The nanobody in this run covered a surface of helices and connecting loops on a bacterial DUF3795 domain-containing protein. That surface was rich in tryptophan, with aliphatic and charged side chains around the rings. Every structure and binding outcome here was a prediction from a modelled interface, and nothing was measured.

Target sequence: MDTGWLAACGLDCGPCEIRLAPADEVAARVVVDWFRSQGWLAEGEGMAQVLDRKMYCTGCLGSRETHWSADCWILTCCVDQRGHDNCAQCERFPCPRLVDWARQNEGYGAALARLQRLHAGSGMPPA

Starting nanobody: QVQLVESGGRLVQTGGSLRLSCAASGDTPGIFRFGWFRQAPGKEREFVAAIKGSNKRAYYADSVAGRFTISRDNAKNTVALQMNSLKPEDTAIYYCAALGPGMGQRGTHYWGQGTQVTVSS

The two are predicted to dock like this:
């Protein structure tokens, strides 16, 4: 439990505005503007509503009440069932389901690639 | 990926009630929020109600608070909107929506095709 703000799926949550918003005014502005632009906040609503409605994230190793994906299968499998910090620590890495998930968009692909680099570094064979 | 299909829209009288349903399929456990939006003729789409993917916390636009109730049945993968005390200004196409996991690429919206609700005066 020592990879900073790396998600179970390999997303880098360190610079993520959704995670930073409760404590960082610049990130809060980004998040509020984004939710307004998407229609999930009204013009007069702001960070007070984000906090009250739990529209932020405290990471995969934090509370499930304040996790972005409330029923995330990656989180459930990796952290809750197998006791890992991220999928790169799994003996089955990279499993077919995770690979299929990573193909949904470029950001998820980058997350898988990050885990692949971690996995390779941890399992270096004897020279 | 998530697919959303609405049903239940119809003509009702002022003061009446109506229940909309949204069938969700695909990777719904990864959804952050389910919601209902509506678009009246000549107006922009507006937020109506949302429920967190875990089915516990709901919130509403001021214009419908106390009259509308959003609910989710995870076992059936459905999201419902119970609409009571309907007014002519509730006339609109109602859209089921889902906000996917994450922000940016992670915050992809999924939209249904819409269902027409008409409230006669």

Numbering runs sequentially along each chain, rather than by an antibody scheme. At the start, target Trp40 lay against the binder's framework Phe37, CDR1 Arg33, CDR2 Ala50, and CDR3 Ala97, Leu99 and His109. The binder's CDR3 also reached target Trp34 and Trp68, while its CDR2 met the loop around target Arg53. All edits were to the binder, and each variant was built on and compared with the best design so far, the current lead.

In the computational screen, Leu99 to Ala with Gln105 to Leu, both in CDR3, was predicted to weaken binding greatly. Leu99 had rested against target Trp34, Trp40 and Trp68, whereas Gln105 only grazed target Gly107. The variant could not be placed reliably on the target. Lost hydrophobic packing may have contributed, but the two edits could not be separated.

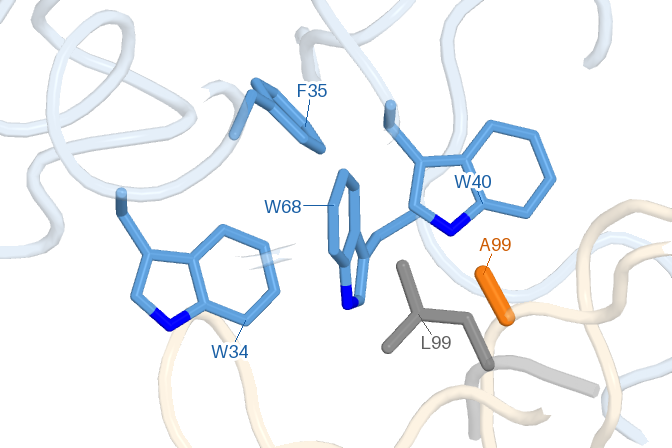
Leu99 to Ala beside target Trp34, Phe35, Trp40 and Trp68, with the old side chain gray, the new one orange and target residues blue. Only one of the repeated predictions is pictured each time, with dashes for its possible hydrogen bonds; the text follows the consensus of the predictions, so the two can differ.

Per the model, Phe32 to Leu in CDR1, Tyr59 to Gly in CDR2 and Leu99 to Phe together probably lowered affinity sharply. Phe32 had touched target Phe35, Met55 and Trp68, and Tyr59 had lain against target Arg53. The edits removed both rings and put a new one among the tryptophans. No dependable pose emerged to show which change mattered.

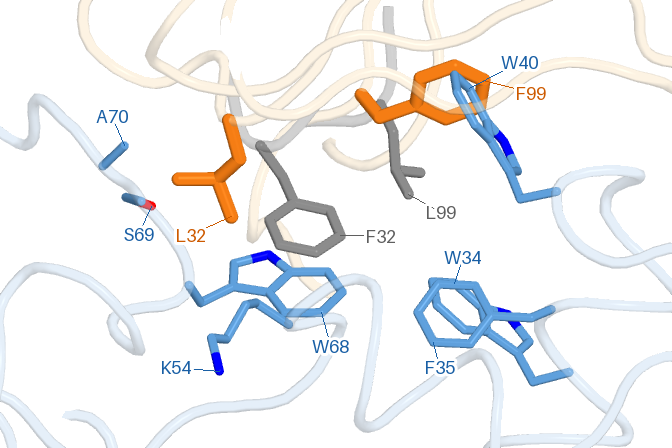
Phe32 to Leu and Leu99 to Phe, laid onto the earlier pose, near target Trp34, Phe35, Trp40 and Trp68.

One would expect the next variant, Leu99 to Gly alone, to bind far more weakly than the current lead. It too lacked a credible pose. Glycine leaves no side chain to meet the target's three indole rings and makes the backbone more flexible, either of which could have unsettled CDR3.

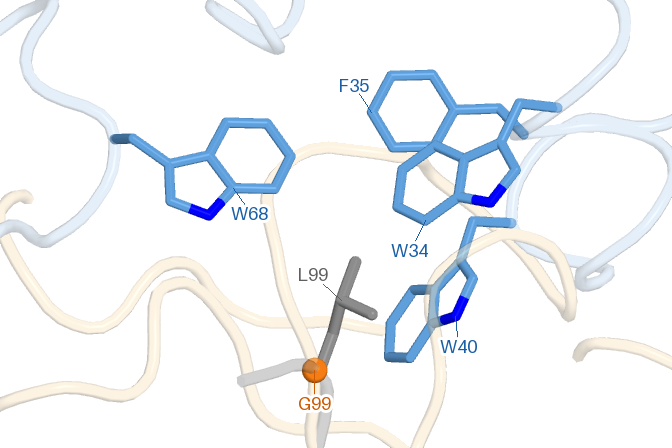
Leu99 to Gly, laid onto the earlier pose, with target Trp34, Phe35, Trp40 and Trp68.

Gly102 to Gln, in CDR3, was predicted to leave binding about unchanged. The glycine had brushed target Ile18 and Trp68, while the glutamine reached target Leu11. As the binder shifted, its Ile31 gained target Tyr108, but its Phe32 lost target Met55 and Trp68. Gains and losses apparently balanced, and the edit was not kept.

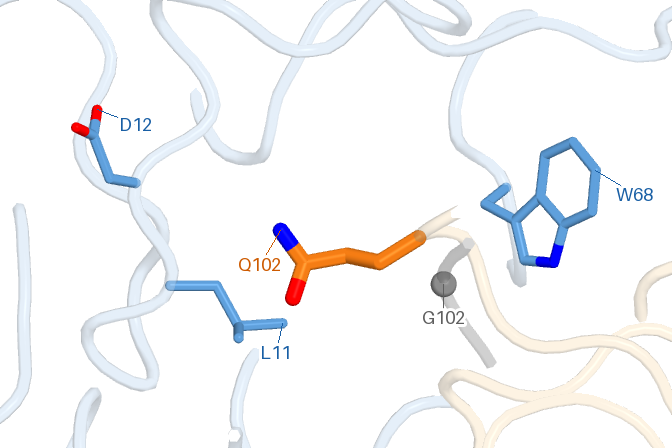
Gly102 to Gln with target Leu11, Asp12 and Trp68.

According to the model, Pro29 to Tyr in CDR1, Tyr59 to Phe and Pro101 to Asn in CDR3 probably lowered affinity. Position 29 exchanged a backbone hydrogen bond with target Asp71 for packing against target Cys72, Trp101 and Tyr108. Phe59 still lay on target Arg53, and Asn101 hydrogen-bonded to target Tyr108, as the proline's backbone had. These contacts did not explain the decline, though removing two prolines may have loosened the loops.

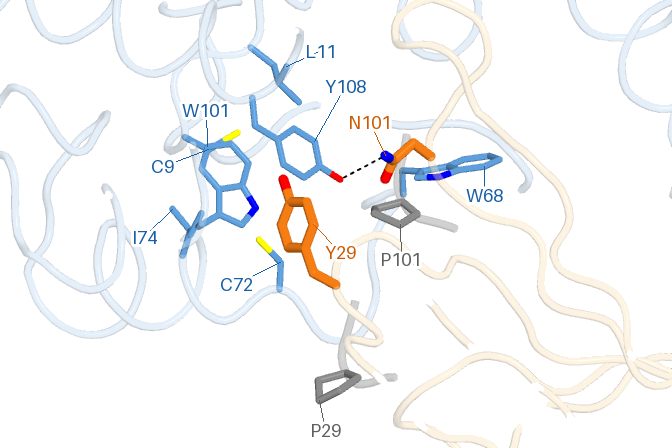
Pro29 to Tyr and Pro101 to Asn, with the old binder laid onto the new pose, near target Cys72, Trp101 and Tyr108.

One would expect a variant with three CDR3 edits, Leu99 to Ala, Gly107 to Leu and His109 to Gln, to bind more tightly than the current lead. Ala99 kept contact with target Trp34 and Trp40 and made a backbone hydrogen bond to target Trp68. Leu107 packed against target Ile18 and Trp34, where glycine had merely skimmed Trp34. Gln109 preserved the histidine's contacts with target Gln38 and Trp40, including the hydrogen bond to Trp40, and added Trp34. The pose also moved.

Since Ala99 had appeared in the first variant too, its effect seemed to depend on its company. Leu107 may have supplied the hydrophobic bulk given up at 99, although no edit was isolated. All three were carried forward in the new lead.

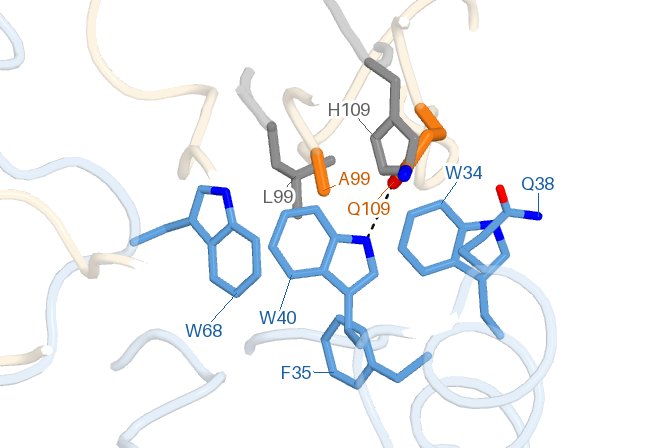
His109 to Gln and Leu99 to Ala among target Trp34, Phe35, Gln38, Trp40 and Trp68.

In the screen, Gly35 to Leu in CDR1 with Ala98 to Gly in CDR3 was predicted to weaken binding severely. Both original residues had sat at the edge of target Trp40, and the variant found no trustworthy pose. Leucine may have crowded that ring, or glycine may have destabilized the base of CDR3.

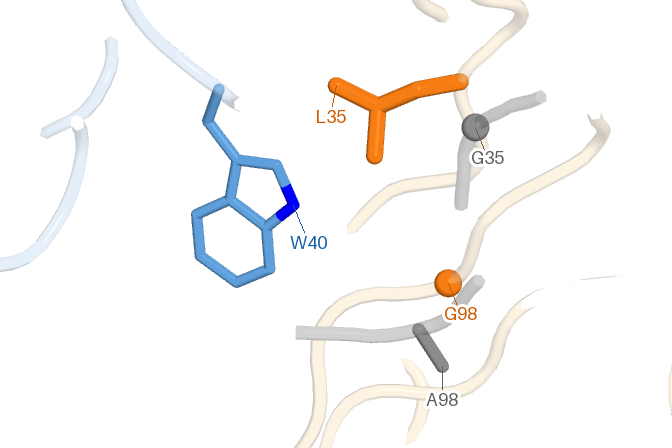
Gly35 to Leu and Ala98 to Gly beside target Trp40.

Per the model, Lys52 to Asn with Arg57 to Thr, both in CDR2, probably boosted affinity. Lys52 had hydrogen-bonded to the backbone of target Glu65; in a shifted pose, Asn52 bonded to the backbone of target Arg53 and Lys54. Arg57 had formed a salt bridge with target Glu65 but also sat close to the positive target Lys54, which Thr57 only grazed. Removing two positive charges beside this basic patch plausibly outweighed the lost salt bridge. The pair joined the current lead.

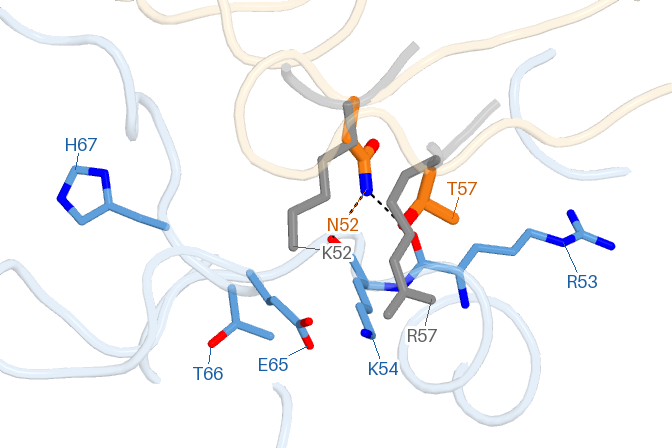
Lys52 to Asn and Arg57 to Thr with target Arg53, Lys54 and Glu65.

One would expect the Gly104 to Tyr variant, edited in CDR3, to bind about as tightly as the current lead. Neither residue made lasting contact with the target, so the ring presumably had little to offer. New contacts elsewhere, with target Ser69 and Asp71, brought no clear benefit, and the glycine stayed.

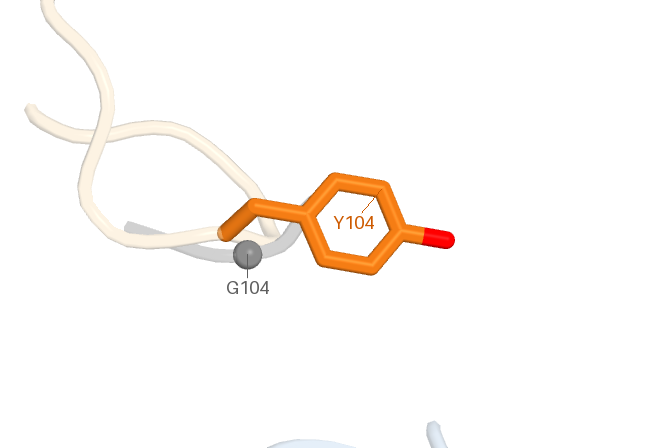
Gly104 to Tyr, with no target residue close enough to be drawn.

Phe34 to Ala in CDR1, Asn55 to Thr in CDR2 and Leu107 to Met were together predicted to leave binding much as it was. Position 34 remained marginal to target Trp40. Thr55 kept the asparagine's packing on target Glu65 without its hydrogen bond. Met107 held target Ile18 and Trp34 but lost Trp68, which leucine touched in the current lead. Either hydrophobic chain seemed to serve there, and none of the edits was retained.

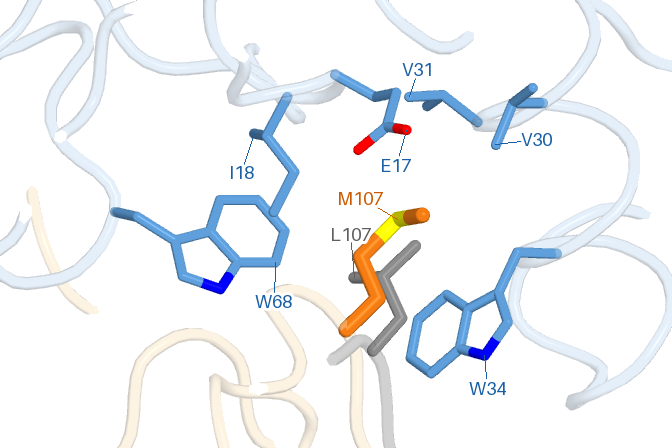
Leu107 to Met near target Ile18, Val30, Trp34 and Trp68.

By the model's account, Gln109 to Leu probably did not alter affinity. Leucine covered the same target residues, Trp34, Gln38 and Trp40, but could not hydrogen-bond to Trp40. That bond thus appeared dispensable, although a shift in pose also rearranged the contacts of binder Phe32 and Arg33. The lead kept its glutamine.

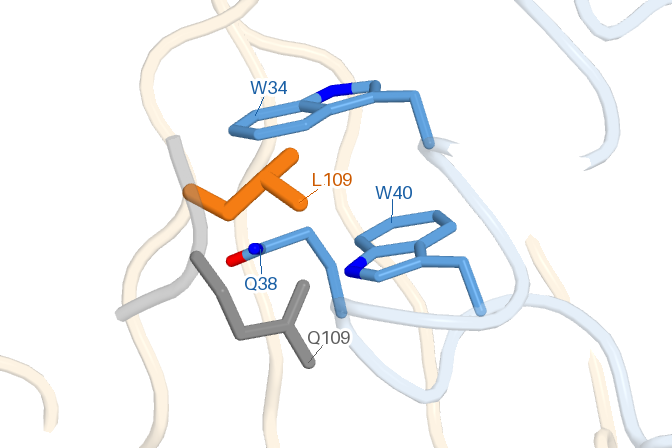
Gln109 to Leu against target Trp34, Gln38 and Trp40.

One would expect Gly35 to Thr with Tyr59 to His to make binding far weaker. Tyr59 had both packed against and hydrogen-bonded to target Arg53, and the variant could not be positioned with any certainty. Histidine offers arginine a smaller, more polar ring. However, both variants that enlarged Gly35 had now fared badly, suggesting little room beside target Trp40, though each carried a second edit.

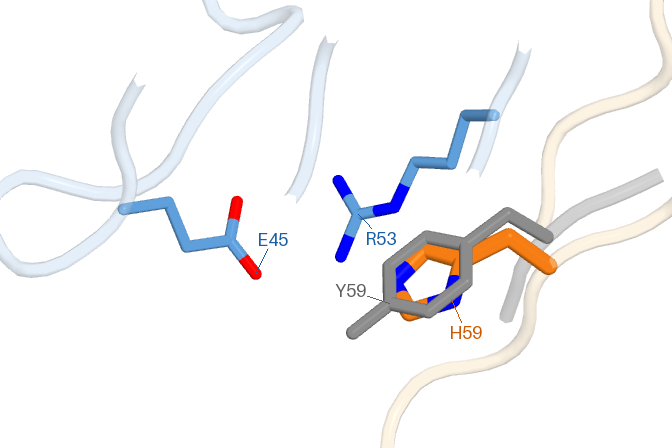
Tyr59 to His with target Glu45 and Arg53.

In the screen, Pro29 to Phe was predicted to strengthen binding greatly. Proline had only brushed target Tyr108 in the current lead, and phenylalanine made no persistent contact at all. Instead the pose shifted, and binder Asp27 gained packing against target Trp73 and Trp101 and a salt bridge with target Arg97. Binder Phe32 lost target Phe35 and Trp68. The benefit was probably indirect, through a repositioned CDR1. The earlier Tyr29 had come with other edits on a different lead, so it was no simple comparison. Phe29 was carried forward.

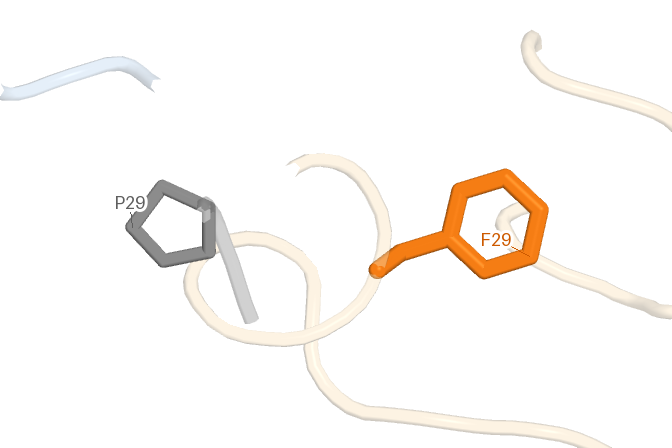
Pro29 to Phe, with the old binder laid onto the new pose and no target residue close enough to be drawn.

Per the model, Tyr59 to Phe, now on its own, probably left affinity unchanged. Both rings lay against target Arg53, suggesting that the aromatic face served the arginine well enough without the hydroxyl. Tyrosine remained in the lead.

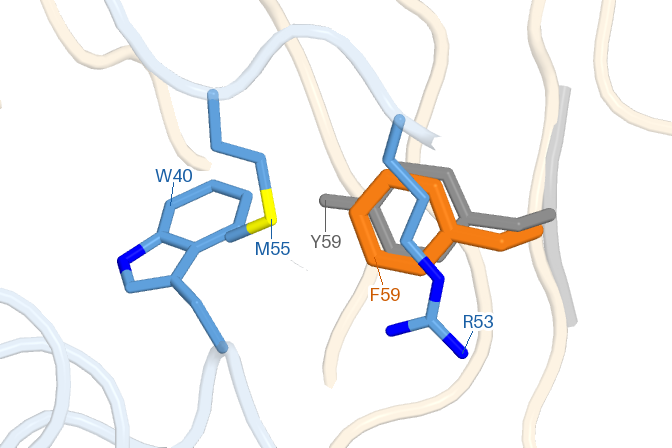
Tyr59 to Phe with target Trp40, Arg53 and Met55.

One would expect the Asn52 to Ala variant to bind about as tightly as the current lead. Alanine gave up the hydrogen bond to the backbone of target Arg53 and scarcely reached that residue, while binder Tyr110 picked up packing on target Gln104. The earlier CDR2 gain may therefore have owed more to shedding charge or bulk than to the asparagine's bond. The edit was not kept.

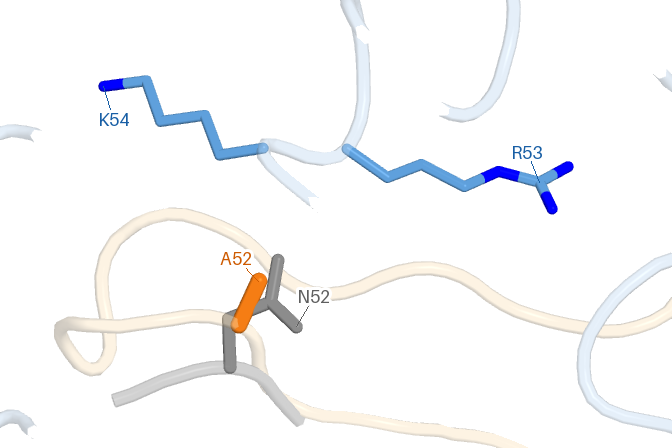
Asn52 to Ala beside target Arg53 and Lys54.

The best design overall carried Pro29 to Phe, Lys52 to Asn, Arg57 to Thr, Leu99 to Ala, Gly107 to Leu and His109 to Gln. It had a confidently modelled interface and was predicted to bind far more tightly than the starting nanobody.

Final nanobody: QVQLVESGGRLVQTGGSLRLSCAASGDTFGIFRFGWFRQAPGKEREFVAAINGSNKTAYYADSVAGRFTISRDNAKNTVALQMNSLKPEDTAIYYCAAAGPGMGQRLTQYWGQGTQVTVSS

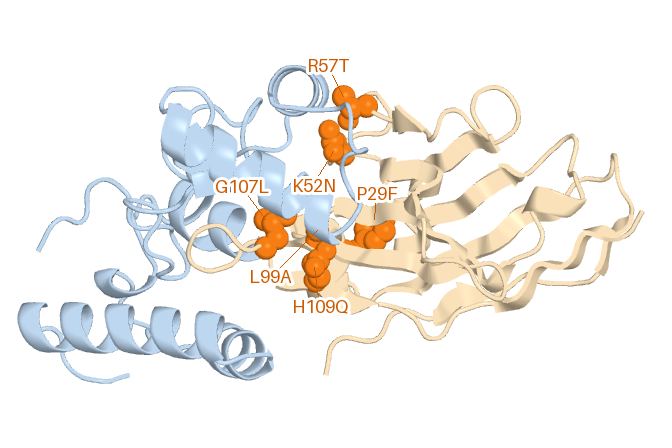
The whole final complex, with the target pale blue, the binder pale orange and side chains that differ from the start as orange spheres.

Taken together, the predictions favored a binder that covered the target's tryptophans. Target Trp40 was enclosed by binder Phe37 and Phe47 and by alanines at 50, 97 and 99. Alanine at 99 did well when accompanied by leucine or methionine at 107, facing target Ile18 and Trp34, and by glutamine or leucine at 109. Near target Arg53 and Lys54, the predictions favored small neutral residues at binder positions 52 and 57 and tyrosine or phenylalanine at 59. In CDR1 they favored Phe29, which came with a pose that set binder Asp27 against target Trp73, Arg97 and Trp101.

They argued against glycine at 99 and, less firmly because those edits came in pairs, against enlarging Gly35 or keeping both positive charges at 52 and 57. Extra bulk at binder positions 102 and 104 brought no predicted gain.